Tuning a minibinder against S-ribosylhomocysteine lyase

The target is S-ribosylhomocysteine lyase from Clostridium botulinum.

Target sequence: MINLEKAGWNCEDVGNIDHRNVKAPYIRMINYNEGENGDVVFSYDLRLTQPNSRYMDTKVLHSLEHFMLVGFQKYFDKKFVSVSPMGCQTGFYLIIINEYNFEIISEKFKKVLEEILEADSVPLSTEITCGQANHHTLKEVKELVGEILKEEKNWKNVM

Starting minibinder: SNFPPYPGLTDRQLLRLMADYYKDTGMTPKEFVKAFADKEMPDLSDEDRNILYQNFLVYVKKHGV

Folding the sequences together gives this model.
């Protein structure tokens, strides 16, 4: 069994939540599943815009997904499984193996966001590497990333 | 990751057993874990009781218990 509180999580924030009671941006653990050999798959809610109030434009969402895919693959390496946009366009699902310390997740998320601010282009944005190569934006993504980084001290506070 | 043993059960099997007893009790998950541990694991430390509670809460929320 996992000591979630020692890892830096509020266990009451895990699982189903009332989206009316949260304050974005935040990092939240959604759930975890233990495999037969002791590996644990963790699912994270990277909430970036306020539920029921603001959603990301589809170009912002798409470009941010590409940055997170490249960045999280680099920083989590073999622990990284996937990062996917939420259907409501307010955040991303991050799937990781065997990493559940809040400070580690938060630091790597910060590094990914800081690299976006320094980027000159959206990665993997060709017709070979992307299903909609022209459906990207850099300027609006950097503006949103700047907003999220200003709230770093509050990323732990879901509600 | 090794929770103090309930004899012959994995952690998941223990949480499932607890959820089967918990349903229809009218207790909160916190109240139930205290009652269950007091009866079945009276020597369990306060730290391990809190770990049991955290994992039980996550389990019942995930499985709609």
């Amino acid at each position: 069994m996992i000591n979630l509180e020692k890892a830096g999580w509020n266990c009451e924030d895990v699982g189903n939540i009332d989206h009316r009671n949260v304050k974005a941006p935040y990092i939240r653990m959604i759930n975890y599943n233990e495999g037969e050999n002791g590996d644990v798959v963790f699912s994270y809610d990277l909430r970036l815009t306020q539920p029921n109030s603001r959603y990301m434009d589809t170009k912002v969402l798409h470009s941010l997904e590409h940055f997170m895919l490249v960045g999280f693959q680099k920083y989590f390496d073999k622990k990284f499984v996937s990062v996917s946009p939420m259907g409501c366009q307010t955040g991303f699902y991050l799937i990781i193996i065997n990493e559940y310390n809040f400070e580690i997740i938060s630091e790597k998320f910060k590094k990914v966001l800081e690299e976006i601010l320094e980027a000159d282009s959206v990665p993997l944005s060709t017709e070979i590497t992307c299903g909609q190569a022209n459906h990207h934006t850099l300027k609006e993504v950097k503006e949103l990333v700047g907003e999220i980084l200003k709230e770093e001290k509050n990323w732990k506070n879901v509600m | 990751s090794n929770f103090p043993p309930y004899p012959g059960l994995t952690d998941r099997q223990l949480l499932r057993l607890m959820a089967d007893y918990y349903k229809d009790t009218g207790m909160t998950p916190k109240e139930f874990v205290k009652a269950f541990a007091d009866k079945e694991m009276p020597d369990l430390s306060d730290e391990d009781r809190n770990i049991l509670y955290q994992n039980f809460l996550v389990y019942v929320k995930k499985h709609g218990v």

All structures and binding outcomes here come from computation, not measurement.

Are S1M, N55W and L57R together likely to hurt the interaction? The binder's S1 grazes target M1. In its third helix, N55 touches target M1 and hydrogen-bonds to the target's Y32 and I2 backbone, while L57 rests against target C11 and E12. Yes, predicted binding suffers badly. No reliable pose emerges, and blame is hard to assign.

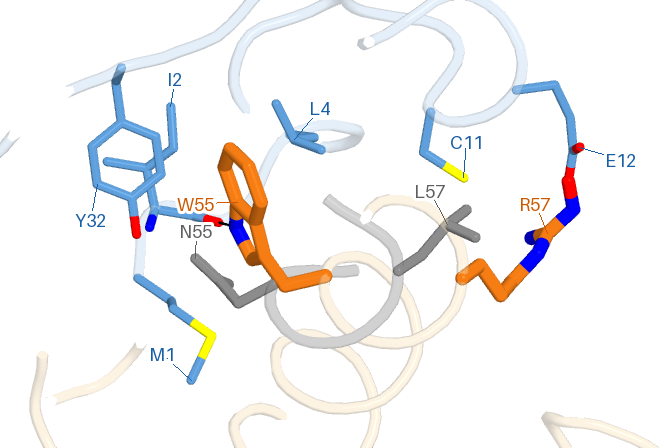
N55W and L57R near target M1, I2, C11, E12 and Y32, with old side chains gray, new ones orange and target residues blue. Dashes in these pictures mark polar contacts in a single prediction; the discussion ignores those that don't recur across predictions.

Should F3L, L15D and Q54K keep, gain or lose binding? The binder's F3, in a loop, and L15, in the first helix, both touch target M1. Its Q54 hydrogen-bonds to the backbone of target L4 and E5. A large loss is predicted, with no dependable pose. Putting a charge beside a greasy methionine may contribute.

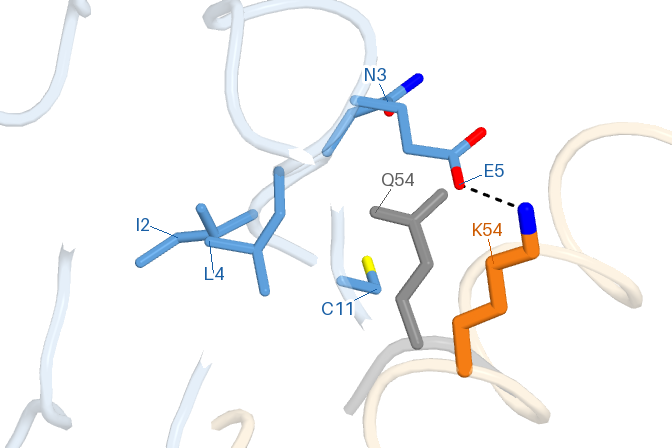
Q54K near target L4, E5 and C11.

Do D11S, L52P and L57Y strengthen binding? The binder's D11 hydrogen-bonds to the backbone of target M1, its L52 touches that same residue, and its L57 meets target C11 and E12. No, predicted binding weakens sharply, and the placement is uncertain. Proline, which disrupts helices, is a natural suspect.

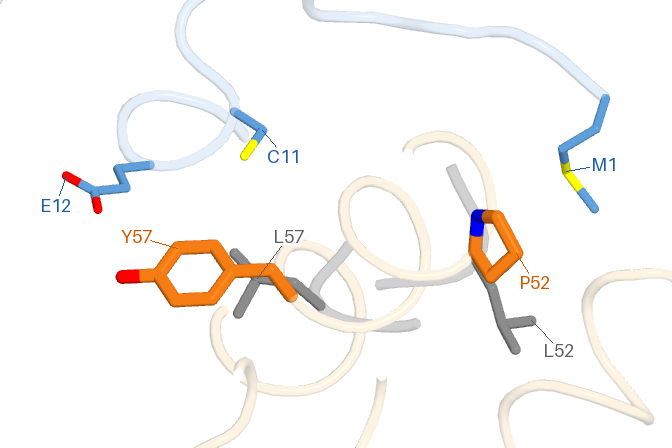
L57Y and L52P near target M1, C11 and E12.

Can S1F, F3L and K62Y out-bind the incumbent, still the starting design? The binder's S1 and F3 sit by target M1, and its K62 hydrogen-bonds to the target's N33 and Y32 backbone. No, the prediction falls short. Both new loop residues touch target M1, but the tyrosine trades those hydrogen bonds for contact with target N31, possibly a poor exchange.

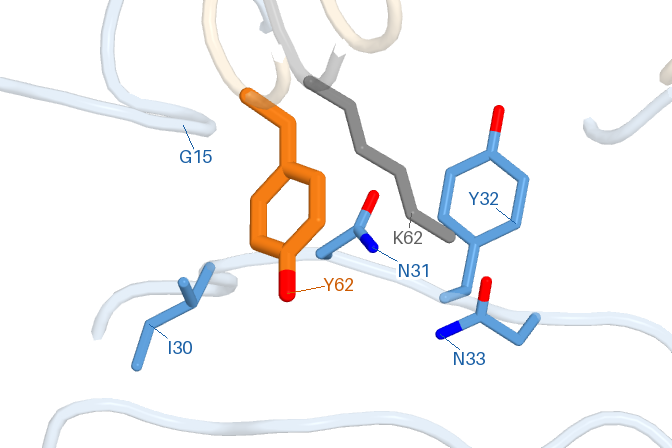
K62Y near target N31, Y32 and N33.

Would N50V, L57F and K62L hurt? The binder's N50 hydrogen-bonds to target E5, L57 lies against target C11 and E12, and K62 bonds to target Y32 and N33. No, predicted binding stays about the same. The valine only brushes target E5, the phenylalanine keeps its predecessor's partners, and the leucine meets target N31. The lost hydrogen bonds seem dispensable, unless other gains offset them.

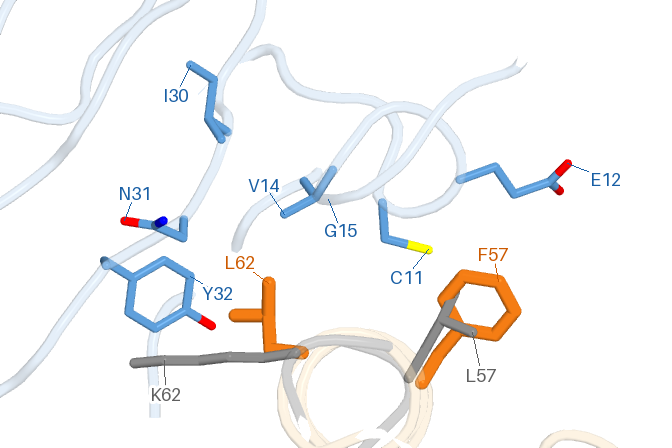
K62L and L57F near target C11, E12, N31 and Y32.

What should we expect from L15V, E47L and V58I? The binder's L15 touches target M1, E47 skims target N3, and V58 sits against target V14 and Y32. Predicted binding drops steeply, leaving no trustworthy pose. Positions 15 and 58 both stay hydrophobic, so shape may matter, though E47L could also be responsible.

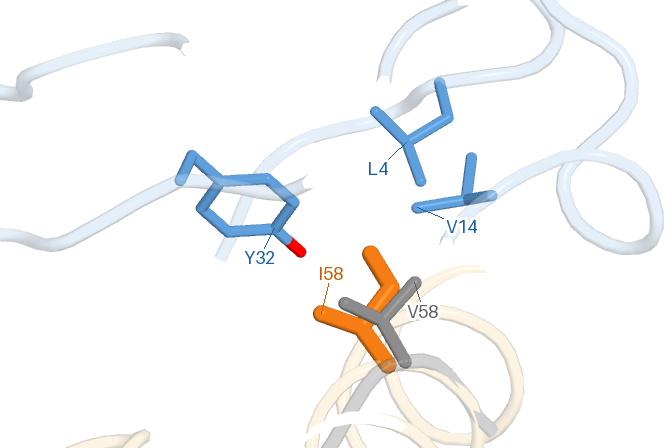
V58I, laid onto the earlier design's pose, near target L4, V14 and Y32.

Do R12K, N50H and L57F bring stronger binding? The binder's R12 has no lasting target contact, N50 bonds to target E5, and L57 touches target C11 and E12. Yes, predicted binding is stronger, and all three carry forward. Each keeps its predecessor's contact pattern, while binder Q54 loses some contact with target E5, so the contacts don't explain the gain.

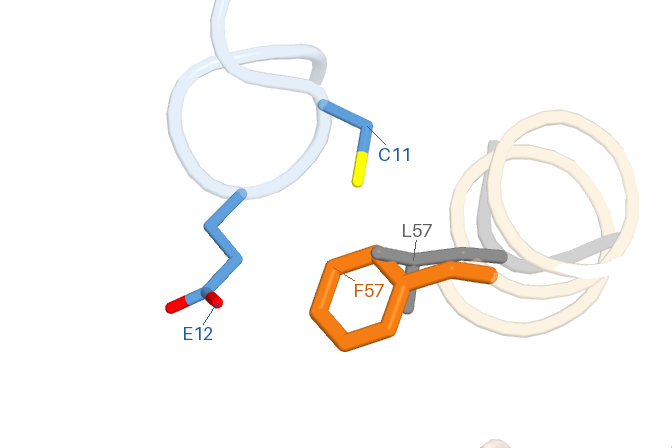
L57F beside target C11 and E12.

Can D11N beat the new incumbent? The binder's D11 both touches target M1 and hydrogen-bonds to its backbone. No, the predictions tie, and the aspartate stays. Asparagine keeps the contact without the hydrogen bond, which suggests that neither that bond nor the charge is essential.

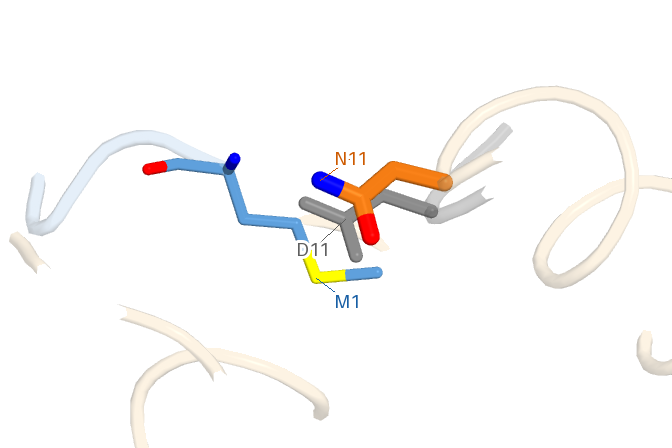
D11N beside target M1.

Is I51H likely to do harm? The binder's I51, in the third helix, lies against target M1 and N3. Yes, predicted binding is far worse, and the complex has no convincing arrangement. A flat, polar ring is probably a poor substitute for a branched hydrocarbon next to methionine.

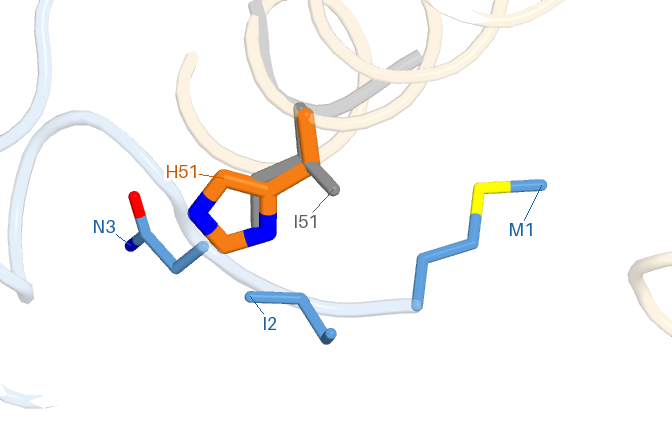
I51H near target M1, I2 and N3.

Will K62D keep, gain or lose binding? In the incumbent, the binder's K62 hydrogen-bonds to target N31 and N33. A gain is predicted, and the mutation stays. The aspartate turns to a target loop, touching G15 and forming backbone-involving hydrogen bonds with N16. Binder K12 picks up target N33, though binder V58 and K61 shed some contacts. A short hydrogen-bond acceptor appears to suit this loop.

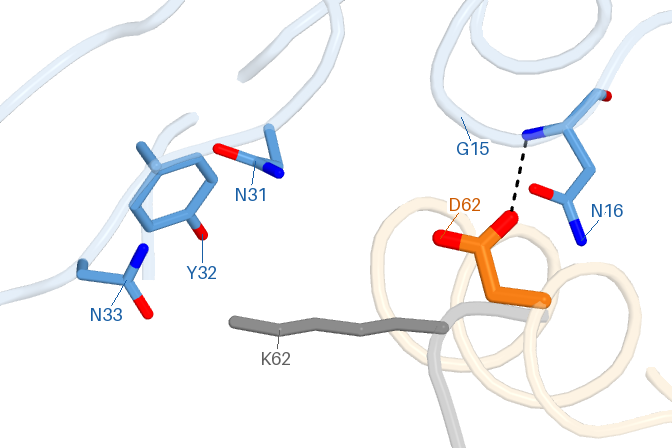
K62D near target G15, N16, N31 and N33.

Do N2K, Y21K and H50N tighten the interaction? The binder's N2 and Y21 make no persistent target contact, while H50 touches and hydrogen-bonds to target E5. Yes, predicted binding improves, making this the incumbent. None of the new residues holds a steady contact, so the reason is unclear, but the bond from position 50 looks optional.

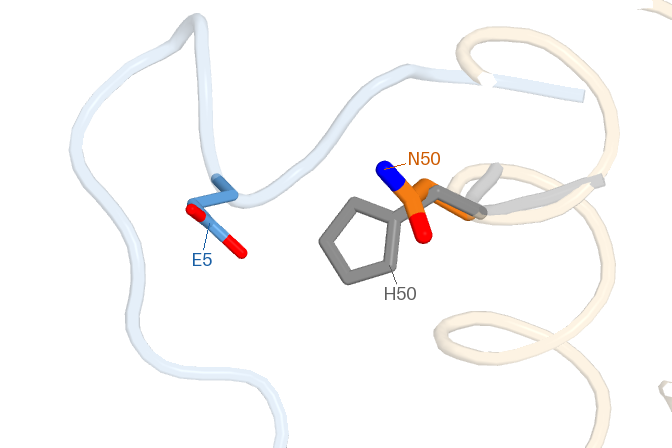
H50N near target E5.

Can P7N, L17Y and H63Y outdo that design? These binder residues, in a loop, the first helix and the third helix respectively, do not consistently reach the target. No, predicted binding is about level, and the incumbent stands. The replacements don't engage the target either, which probably explains why.

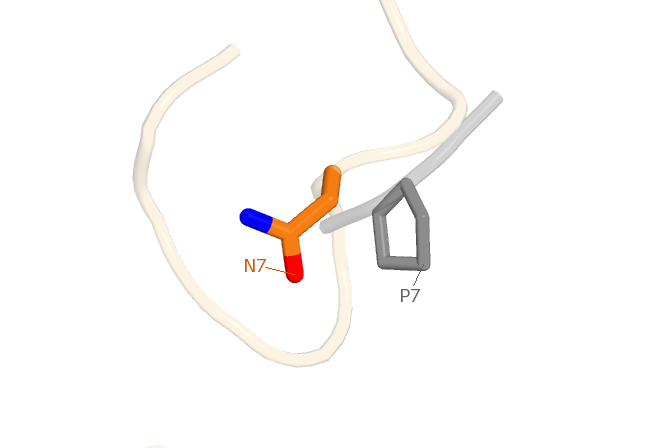
P7N, with no target residue close enough to draw.

Are F3K, N55R and D62E likely to hurt? The binder's F3 touches target M1, N55 bonds to target I2 and Y32, and D62 holds target G15 and N16. Yes, the predicted damage is large, and no pose is credible. Two long, positive side chains around target M1 may be the trouble, but the longer acid could contribute.

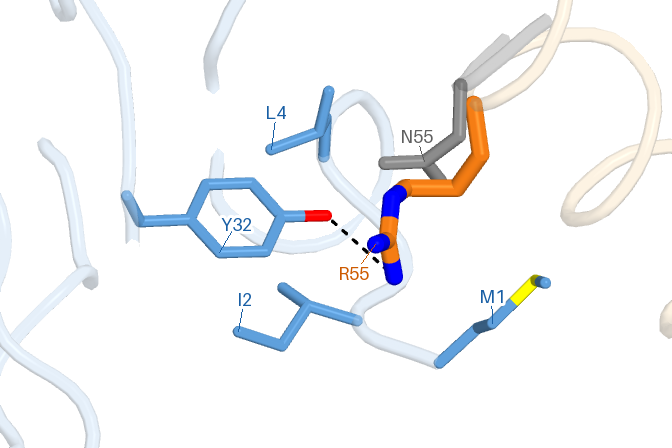
N55R near target M1, I2, L4 and Y32.

How should K2H, E47W and N55W fare? The binder's K2 has no steady partner, E47 grazes target N3 and K6, and N55 touches target M1 while bonding to target I2 and Y32. Predicted binding falls a long way, even though contacts grow. Binder W47 lies against target N3 and K6, and binder W55 reaches target L4, V14 and M29 but loses the hydrogen bond to target Y32. Crowding or that lost bond may be the cost, although neither is tested alone.

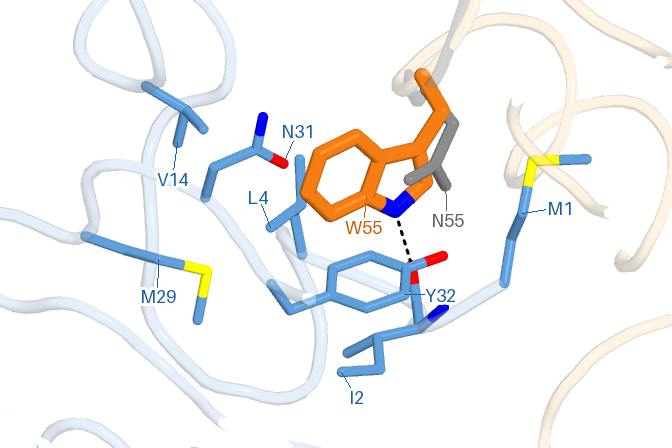
N55W among target M1, I2, L4, V14, M29 and Y32.

Does F57Y strengthen binding? The binder's F57 rests on target C11 and E12. No, the prediction roughly matches the incumbent's, and phenylalanine stays. Tyrosine touches the same pair, so its hydroxyl seems to add little.

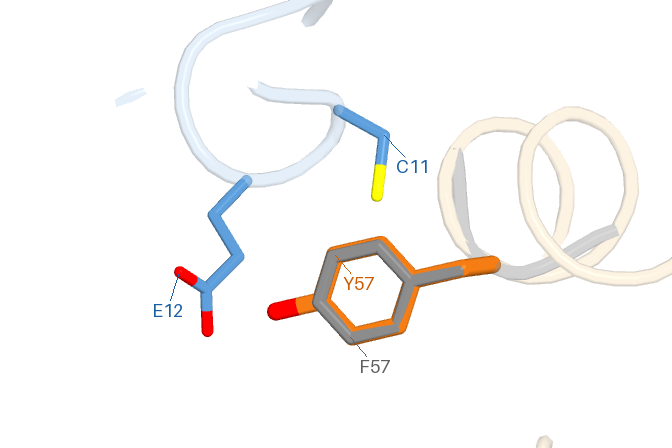
F57Y beside target C11 and E12.

Can L52D out-bind the incumbent? The binder's L52 is one of the hydrophobic residues around target M1. No, it falls far short in the prediction. The aspartate hardly reaches the methionine, and binder F3 loses contact with it too. A short, charged side chain likely loosens the whole cluster.

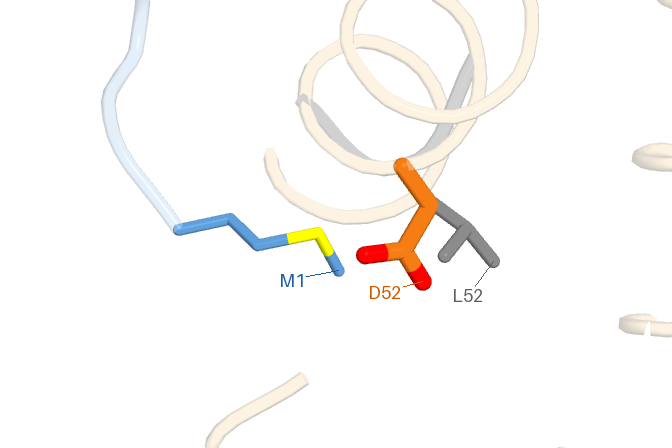
L52D near target M1.

Would I51Q hurt the interaction? The binder's I51 still sits against target M1 and N3. Yes, predicted binding is much weaker, with no well-defined pose. Glutamine is flexible where histidine is rigid, yet both fare badly, which points to a need for a nonpolar side chain.

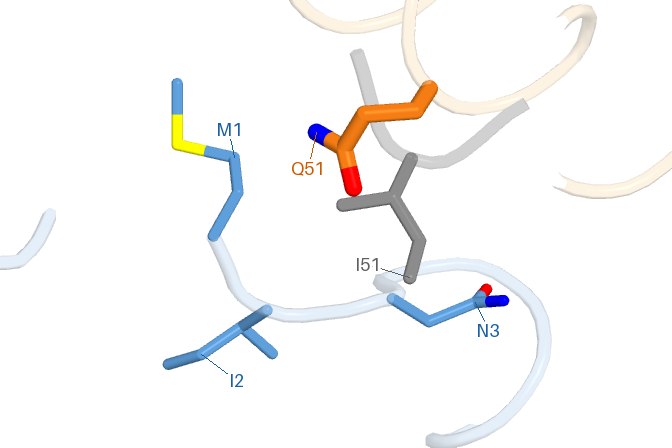
I51Q near target M1, I2 and N3.

The best design overall carries N2K, R12K, Y21K, L57F and K62D, with position 50 back at asparagine. It is predicted to bind far better than the start, through a confidently modelled interface.

Final sequence: SKFPPYPGLTDKQLLRLMADKYKDTGMTPKEFVKAFADKEMPDLSDEDRNILYQNFFVYVKDHGV

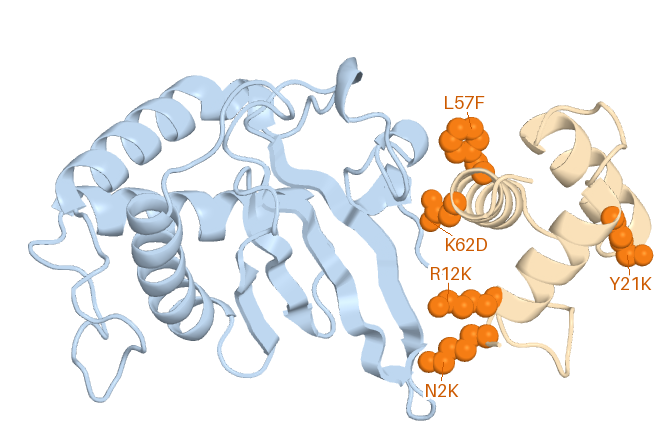
The final complex, with the target pale blue, the binder pale orange and side chains that differ from the start as orange spheres.

What the predictions favor above all is a hydrophobic cradle for target M1, built from the binder's F3, L15, I51 and L52. The evidence is clearest at 51 and 52, where each single polar or charged replacement is very costly. Beside the cradle, they favor keeping the binder's neutral amides, with Q54 bonding to the backbone of target L4 and E5, and N55 to target I2 and Y32. Every variant with something larger or charged at either position fares poorly, though always alongside other mutations.

Further along the third helix, the favored design has an aromatic ring at 57 against target C11 and E12, a compact V58 against target C11 and V14, and K61 bonding to the backbone of target E12, V14 and N16. An aspartate at 62, facing target G15 and N16, is the only change shown to improve the prediction on its own. Hydrogen bonds from binder positions 11 and 50 appear negotiable. The predictions argue against polar groups in the cradle, proline within the third helix, and bulk added simply to make more contact.